Redesigning a minibinder against a sigma-70 factor

The target is a sigma-70 factor from Actinomycetota, or possibly one domain of it. Sigma factors direct bacterial RNA polymerase to promoters. The site is a mostly helical surface where leucines and aromatic side chains are bordered by charged residues, notably arginines.

Target sequence: MPDEDFQSFVEQRYTALLRTAYLLCGSHDRAEDVLQNALAAALPKWRRMDHPDAYVRRVMVNQLANDWRRPIREIVTAVLPDRASRDTAFEERDELWTALRKLPVRMRAVLVLRYWEDRSEQETAEILGVSAGTVKSTASRGLARLRELVEPRQSSALSTVNGGN

Starting binder, 84 residues: PSEVLRELKRRFEEAARENPDVEVEEMYDRLSEIAEEVMDEFEEEYGDLLSEEEIEAVRVRAEFQKFVAILEYAVELERRRRRR

Predicted complex (target, then binder):
């Protein structure tokens, strides 16, 4: 979508992208860093970019999979909405939330894109640069892995967490 | 506002209980329909009383509740099918 300028894109989509980033990385500070890095990567390519929403998401996932950080907030801050809500830490404290954060980043990304952003297997595949079949199998394995992580791992033999849910 | 979120949670739990063996994609569609109905009624009833920011905050919380409900359903479905 080259018809929309970069500033308008950021203003209109920053909050939604930040929420996705938060679900991907589980930390508000990291989510802002990851998103700002992805936006900075998009800026020099903006005029040639066909699918900026997909591109920004792909960059965020790749950065998290590579586990790198850069101090890039100064560059993008000039275009950020001043009043954008940055408080997305409304997660519930339950084991499922904790388990989600233990998944490999690409597996977590599939679940977030499919079930948080309501994207089809095909759309998710296009965003992540994999086949739709890979999206389907990765989602299945992600759900199975969540089940394993939520069940007390042989911890019934230890029984030391009887204080709560 | 918090009443609508409690209503959503109750209806999500009910849908999962009443349809314990549908595929995850079908449950997602069912929960999305529920969320759309409840949020549409909420916005129609409160659209003139709340700021856009307040309505958006509720919408975000509703989407998060749906996300959690879908994940819980998927995990439970897999547990049930393997333990049978």
């Amino acid at each position: 979508m080259p018809d929309e300028d970069f500033q308008s894109f950021v203003e209109q989509r920053y909050t939604a992208l930040l929420r996705t980033a938060y679900l991907l990385c589980g930390s508000h500070d990291r989510a802002e860093d990851v998103l700002q890095n992805a936006l900075a990567a998009a800026l020099p390519k903006w005029r040639r970019m066909d699918h900026p929403d997909a591109y920004v998401r792909r960059v965020m996932v790749n950065q998290l999979a590579n586990d790198w950080r850069r101090p890039i907030r100064e560059i993008v801050t000039a275009v950020l909405p001043d009043r954008a809500s940055r408080d997305t830490a409304f997660e519930e404290r339950d084991e499922l939330w904790t388990a989600l954060r233990k998944l490999p980043v690409r597996m977590r990304a599939v679940l977030v894109l499919r079930y948080w952003e309501d994207r089809s297997e095909q759309e998710t595949a296009e965003i992540l640069g994999v086949s739709a079949g890979t999206v389907k199998s990765t989602a299945s394995r992600g759900l199975a892995r969540l089940r394993e992580l939520v069940e007390p791992r042989q911890s019934s033999a230890l029984s030391t967490v009887n204080g709560g849910n | 506002p918090s009443e609508v979120l409690r209503e959503l949670k109750r209806r999500f739990e009910e849908a999962a209980r009443e349809n314990p063996d549908v595929e995850v994609e079908e449950m997602y569609d069912r929960l999305s329909e529920i969320a759309e109905e409840v949020m549409d009624e909420f916005e129609e009833e409160y659209g003139d009383l709340l700021s856009e920011e307040e309505i958006e905050a509720v919408r975000v919380r509703a989407e998060f509740q749906k996300f959690v409900a879908i994940l819980e359903y998927a995990v439970e479905l897999e547990r049930r099918r393997r333990r049978r």

All structures and outcomes described here came from computation, and none from experiment.

The starting binder laid its third helix across the site, while its second helix met the target around Y115. Each mutant was made from, and compared with, the best design up to that point, called the parent. Swaps always refer to binder residues.

1. The first mutant was E72→W, in helix 3, where the glutamate only grazed target L96. Predicted binding was stronger, and the mutant became the parent. The tryptophan rested against both L96 and V150 of the target. A charged carboxylate is a poor partner for such side chains, so the gain probably came from covering them with a broad nonpolar ring.

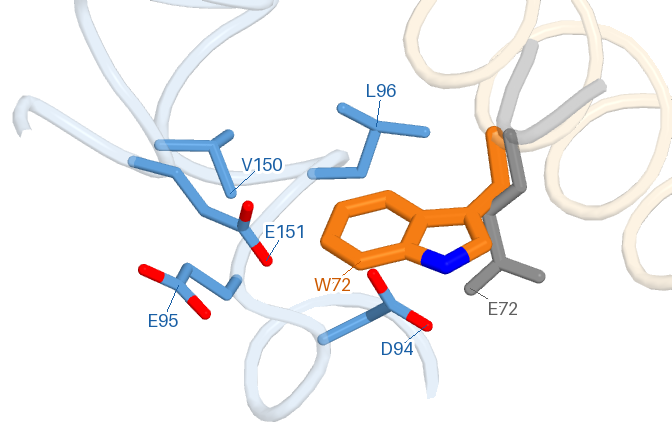
E72→W beside target L96 and V150, with the old side chain in gray, the new one in orange and target residues in blue. The close-ups each come from a single predicted structure, whose polar contacts are dashed; the text counts only contacts that most of the models share.

2. E56→D/E63→Q changed a pair of helix 3 glutamates. E56 had formed a salt bridge with target R19, and E63 had leaned on target W116. This mutant ranked higher, and both swaps were carried forward. D56 kept the salt bridge, while Q63 stayed against W116 and added a hydrogen bond to its backbone. Binder Y28 also gained a hydrogen bond to the backbone of target Y115. An amide can donate a hydrogen bond where a carboxylate cannot, which may have helped, although neither swap was tested alone.

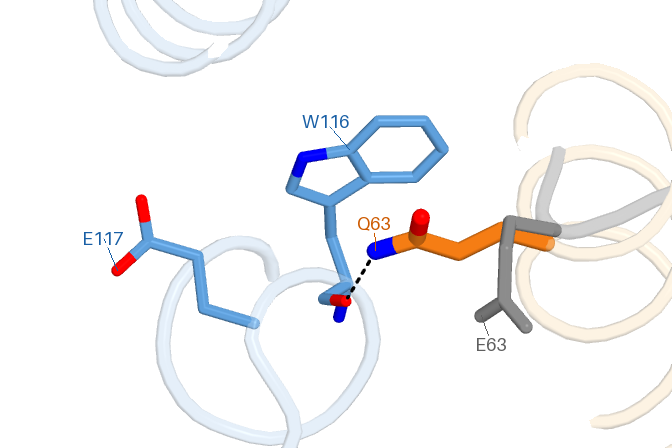
E63→Q next to target W116 and E117.

3. V24→I/Y28→V/F67→L/L71→F altered both contacting helices. V24 had touched target Y115, and Y28 had lain against and hydrogen-bonded to target Y115 and D118. F67 had sat among target L100, V112, Y115 and W116, with L71 against target L96. The predicted effect was strongly negative, and the parent was kept. The mutant could not be placed reliably on the target, so there were no new contacts to interpret. Losing the tyrosine's hydrogen bonds or reshaping the nonpolar core could each have been responsible.

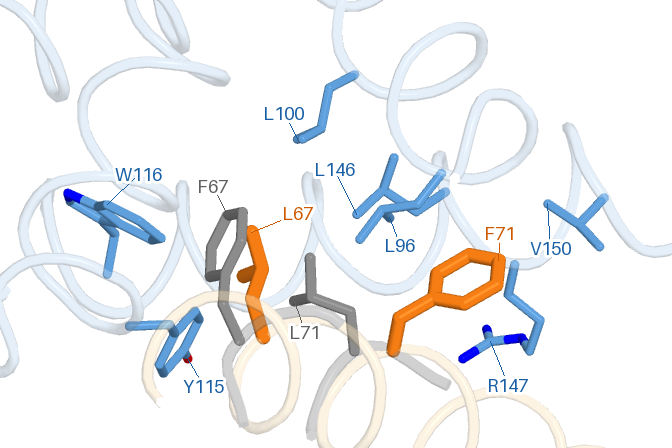
F67→L and L71→F among target L96, L100, Y115, W116 and L146.

4. In E25→A/E78→R, the first swap replaced a helix 2 glutamate that made a salt bridge with target R114 and a hydrogen bond with target Y115. The second replaced a helix 3 glutamate lying along target R147. The mutant was expected to be a much weaker binder and was dropped. A25 had no lasting contact, and R78 turned to hydrogen-bond with target S140. Binder Y28 lost its backbone hydrogen bond and binder R82 left R147, although binder F67 picked up target L23. Removing acids near target arginines plausibly hurt, but this mutant could not divide the cost between the swaps.

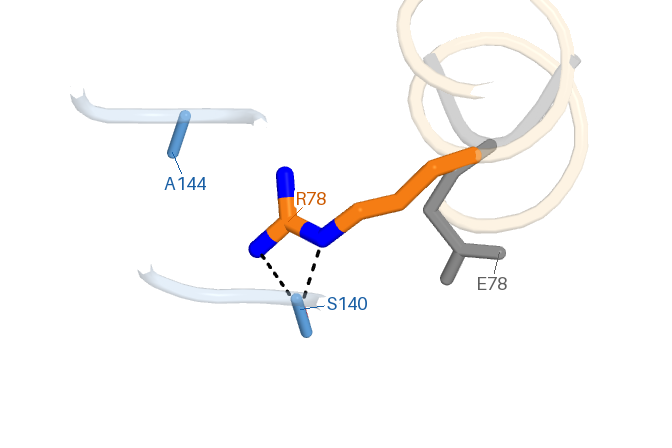
E78→R near target S140 and A144.

5. R79→E reversed the charge of a helix 3 residue that had rested on target R147 and hydrogen-bonded to the backbone of target V150. It ranked lower, so R79 stayed. The glutamate formed a salt bridge with R147, but the backbone bond disappeared and the binder shifted on the target. The shift may have cost more than the salt bridge returned. A favorable-looking charge pair has to be judged along with the rest of the interface.

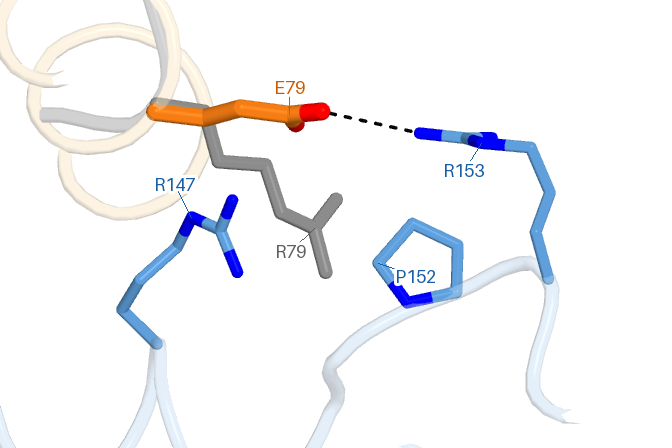
R79→E with target R147, P152 and R153.

6. F67→W enlarged the aromatic ring enclosed by target L100, V112, Y115 and W116. Predicted binding was far weaker, and the swap was discarded. No dependable bound arrangement emerged. Because this was a single swap, it showed that position 67 was sensitive in its own right. The likely explanation is a pocket that fitted phenylalanine but had no room for the larger indole.

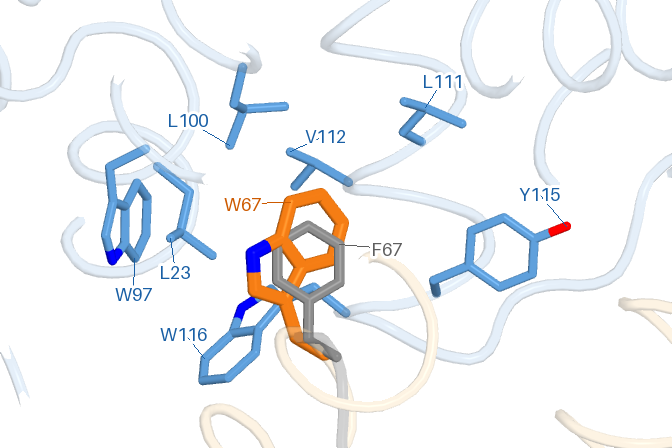
F67→W surrounded by target L23, W97, L100, V112, Y115 and W116.

7. A74→G removed a helix 3 methyl group that had pressed against target L143. The predicted effect was positive, making this the new parent. G74 hardly reached L143, but binder V24 now contacted it. Binder F64 traded target L23 for A89, and binder E25 came near the similarly charged target E121. Glycine usually destabilizes a helix, so the result was not an obvious one. Perhaps the vacated space let the binder settle more comfortably around L143.

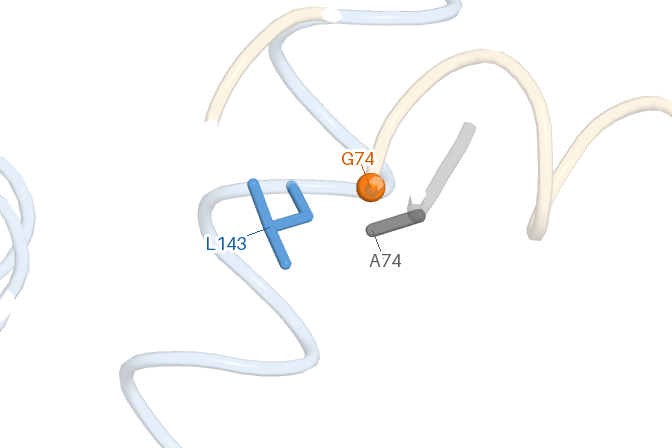
A74→G facing target L143.

8. E78→S put a small, neutral side chain in place of the glutamate lying against target A144 and R147. The ranking was essentially unchanged, and the parent remained. Serine still touched R147 and hydrogen-bonded to it, while binder F64 lost contact with target A89. A negative charge was apparently not required at position 78, possibly because a hydroxyl could also engage the arginine.

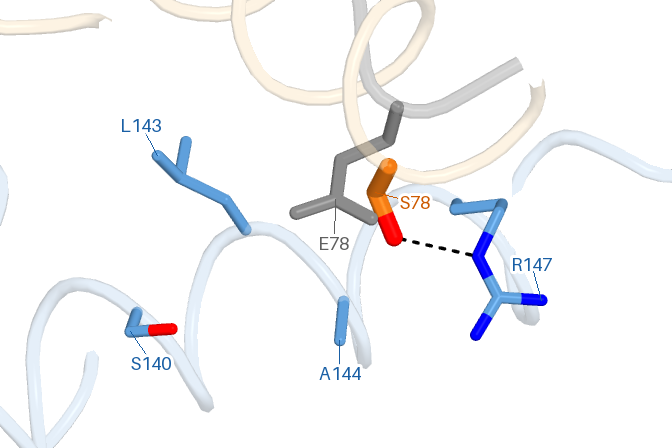
E78→S with target S140, L143, A144 and R147.

9. Y28→E/D56→N/F64→L/R79→K made swaps along the length of the interface. Y28 had contacted and hydrogen-bonded to target Y115 and D118, and D56 had paired with target R19. F64 had touched target A89, W97 and W116, and R79 had lain on target R147. This mutant ranked far lower and was set aside. The binder moved, leaving E28, N56 and K79 without persistent partners and L64 with only W116. Binder L71 also lost target L111. Replacing the tyrosine with an acid near D118 was a plausible culprit, but the damage could not be assigned to one swap.

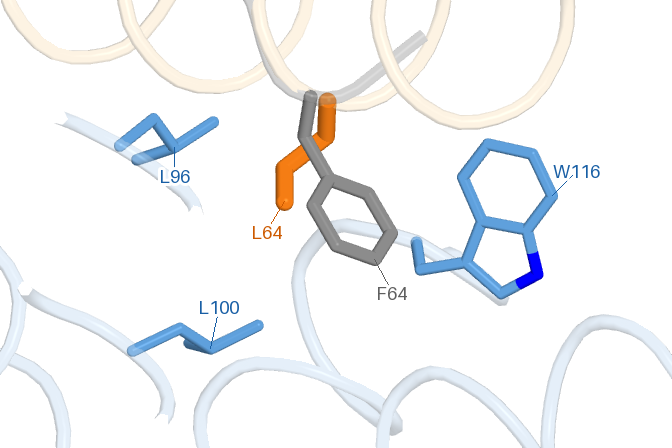
F64→L near target L96, L100 and W116.

10. K9→R exchanged one basic residue for another in helix 1, where the lysine had no regular contact with the target. Predicted binding stayed about level, and the swap was not retained. The arginine merely brushed V161, near the target's C-terminus. A conservative change away from the main interface presumably had little to gain or lose.

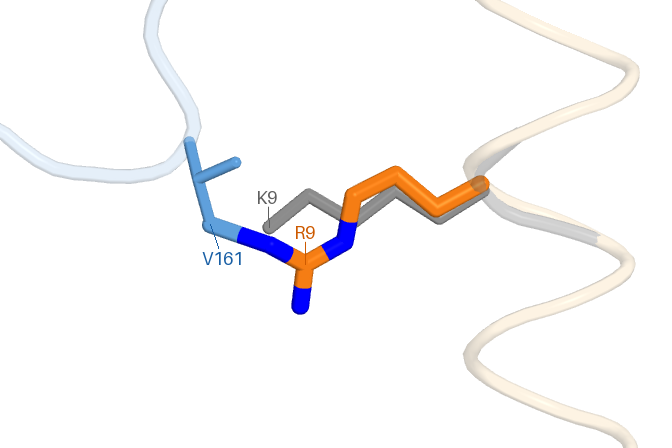
K9→R and target V161.

11. V60→A trimmed a helix 3 side chain that sat against target R19. The predicted effect was neutral, so the parent kept its valine. Alanine still reached R19, and binder F64 switched from target A89 to L23. The valine's extra methyl groups seem to have contributed little at this end of the site.

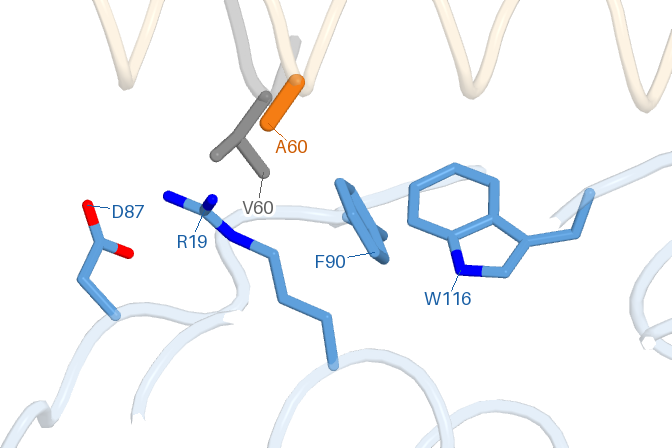
V60→A with target R19, D87, F90 and W116.

12. E78→R was next made alone, replacing the glutamate beside target A144 and R147. The mutant was expected to be a weaker binder and went no further. The arginine hydrogen-bonded to the side chain and backbone of target S140 and touched target L143, A144 and R147. Binder Q63 and K66 gained polar contacts with target D118, while binder V24 lost target Y115 and binder F64 lost target A89. Since serine had been tolerated, the penalty probably came from adding bulk or positive charge near R147, rather than from removing the acid. The drop was milder than in mutant 4, hinting that E25→A had also hurt there, although the parents differed.

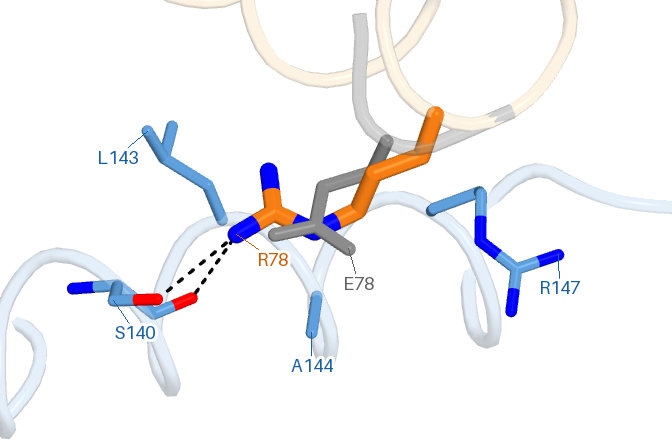
E78→R alongside target S140, L143, A144 and R147.

13. Q63→D/V75→Y changed the glutamine that lay against target W116 and bonded to its backbone, together with the valine nestled against target L146 and R147. Predicted binding was much weaker, and neither swap was kept. The modelled complex was too uncertain to show new contacts. Aspartate could not have donated the glutamine's hydrogen bond, and tyrosine may have been too large for the valine's space. Either might have been enough.

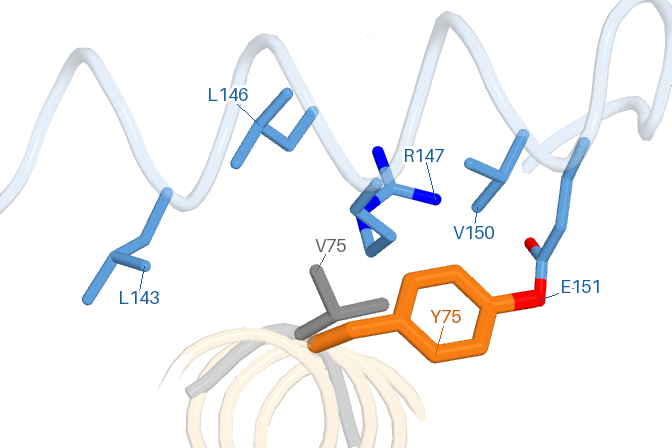
V75→Y, overlaid on the parent's pose, with target L143, L146, R147 and V150.

14. R79→K, now on its own, shortened the basic side chain resting on target R147. It ranked about the same as the parent, which was retained. Lysine kept the R147 contact and also reached target E151, while binder F64 lost target A89. Taken with mutant 5, this suggested that a long basic residue suited the position better than an acid. It also made R79→K an unlikely main cause of the drop in mutant 9.

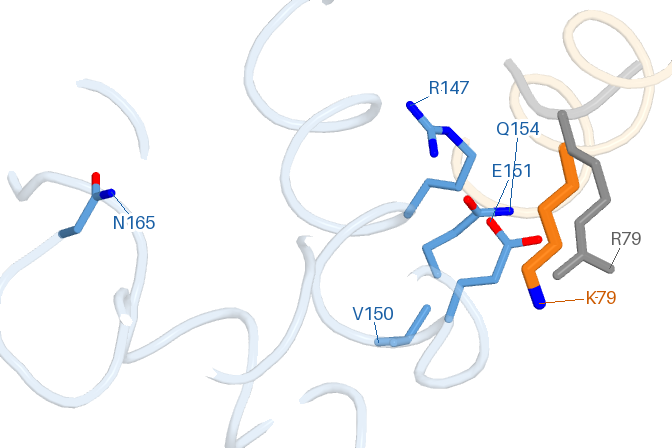
R79→K among target R147, V150 and E151.

15. E25→D/F64→M/I70→T/V75→I again involved both contacting helices. E25 had paired with target R114 while sitting near target E121, and F64 had touched target A89, W97 and W116. I70 had leaned on target Y115, and V75 on target L146 and R147. The mutant was expected to be a stronger binder, and all its swaps were adopted. D25 kept the salt bridge and added a hydrogen bond to Y115, though it remained near E121. M64 held on to W97 and W116, and T70 and I75 kept their predecessors' partners. The added hydrogen bond or a closer nonpolar fit may have helped, but no swap could be credited individually.

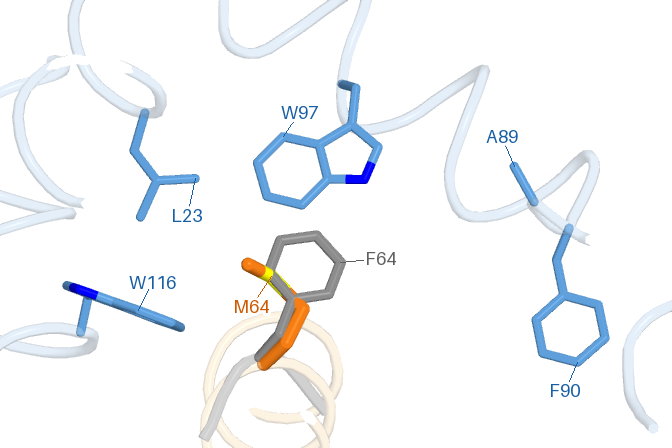
F64→M with target L23, A89, F90, W97 and W116.

Mutant 15 was the best design overall. It ranked far higher than the starting binder, and its interface was predicted with confidence. It carried E25→D/E56→D/E63→Q/F64→M/I70→T/E72→W/A74→G/V75→I.

Final binder: PSEVLRELKRRFEEAARENPDVEVDEMYDRLSEIAEEVMDEFEEEYGDLLSEEEIDAVRVRAQMQKFVATLWYGIELERRRRRR

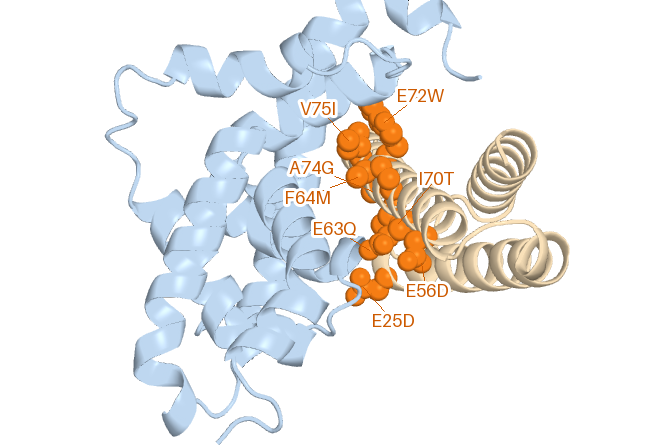
The whole final complex, with the target in pale blue, the binder in pale orange and side chains that differ from the start as orange spheres.

Against this target, the predictions favored a nonpolar helix face with carefully sized side chains. At its center, binder F67 filled the pocket formed by target W97, L100, V112, Y115 and W116, and L71 met target L96, L111 and L146. Tryptophan was preferred at binder position 72, covering target L96 and V150, and glycine at 74, opposite target L143. The best design also had methionine at 64 against the target's tryptophans and isoleucine at 75 against target L146 and R147, although these arrived together with other swaps.

Around that core, the favored designs had an acid at binder position 25 for target R114, tyrosine at 28 for target Y115 and D118, and glutamine at 63 for the backbone of target W116. Position 78 accepted glutamate or serine, 79 arginine or lysine, and 60 valine or alanine. The predictions argued directly against tryptophan at 67, arginine at 78 and glutamate at 79. With less certainty, because these swaps came only in groups, they also discouraged removing the acid at 25, replacing Y28, and introducing aspartate at 63 or tyrosine at 75.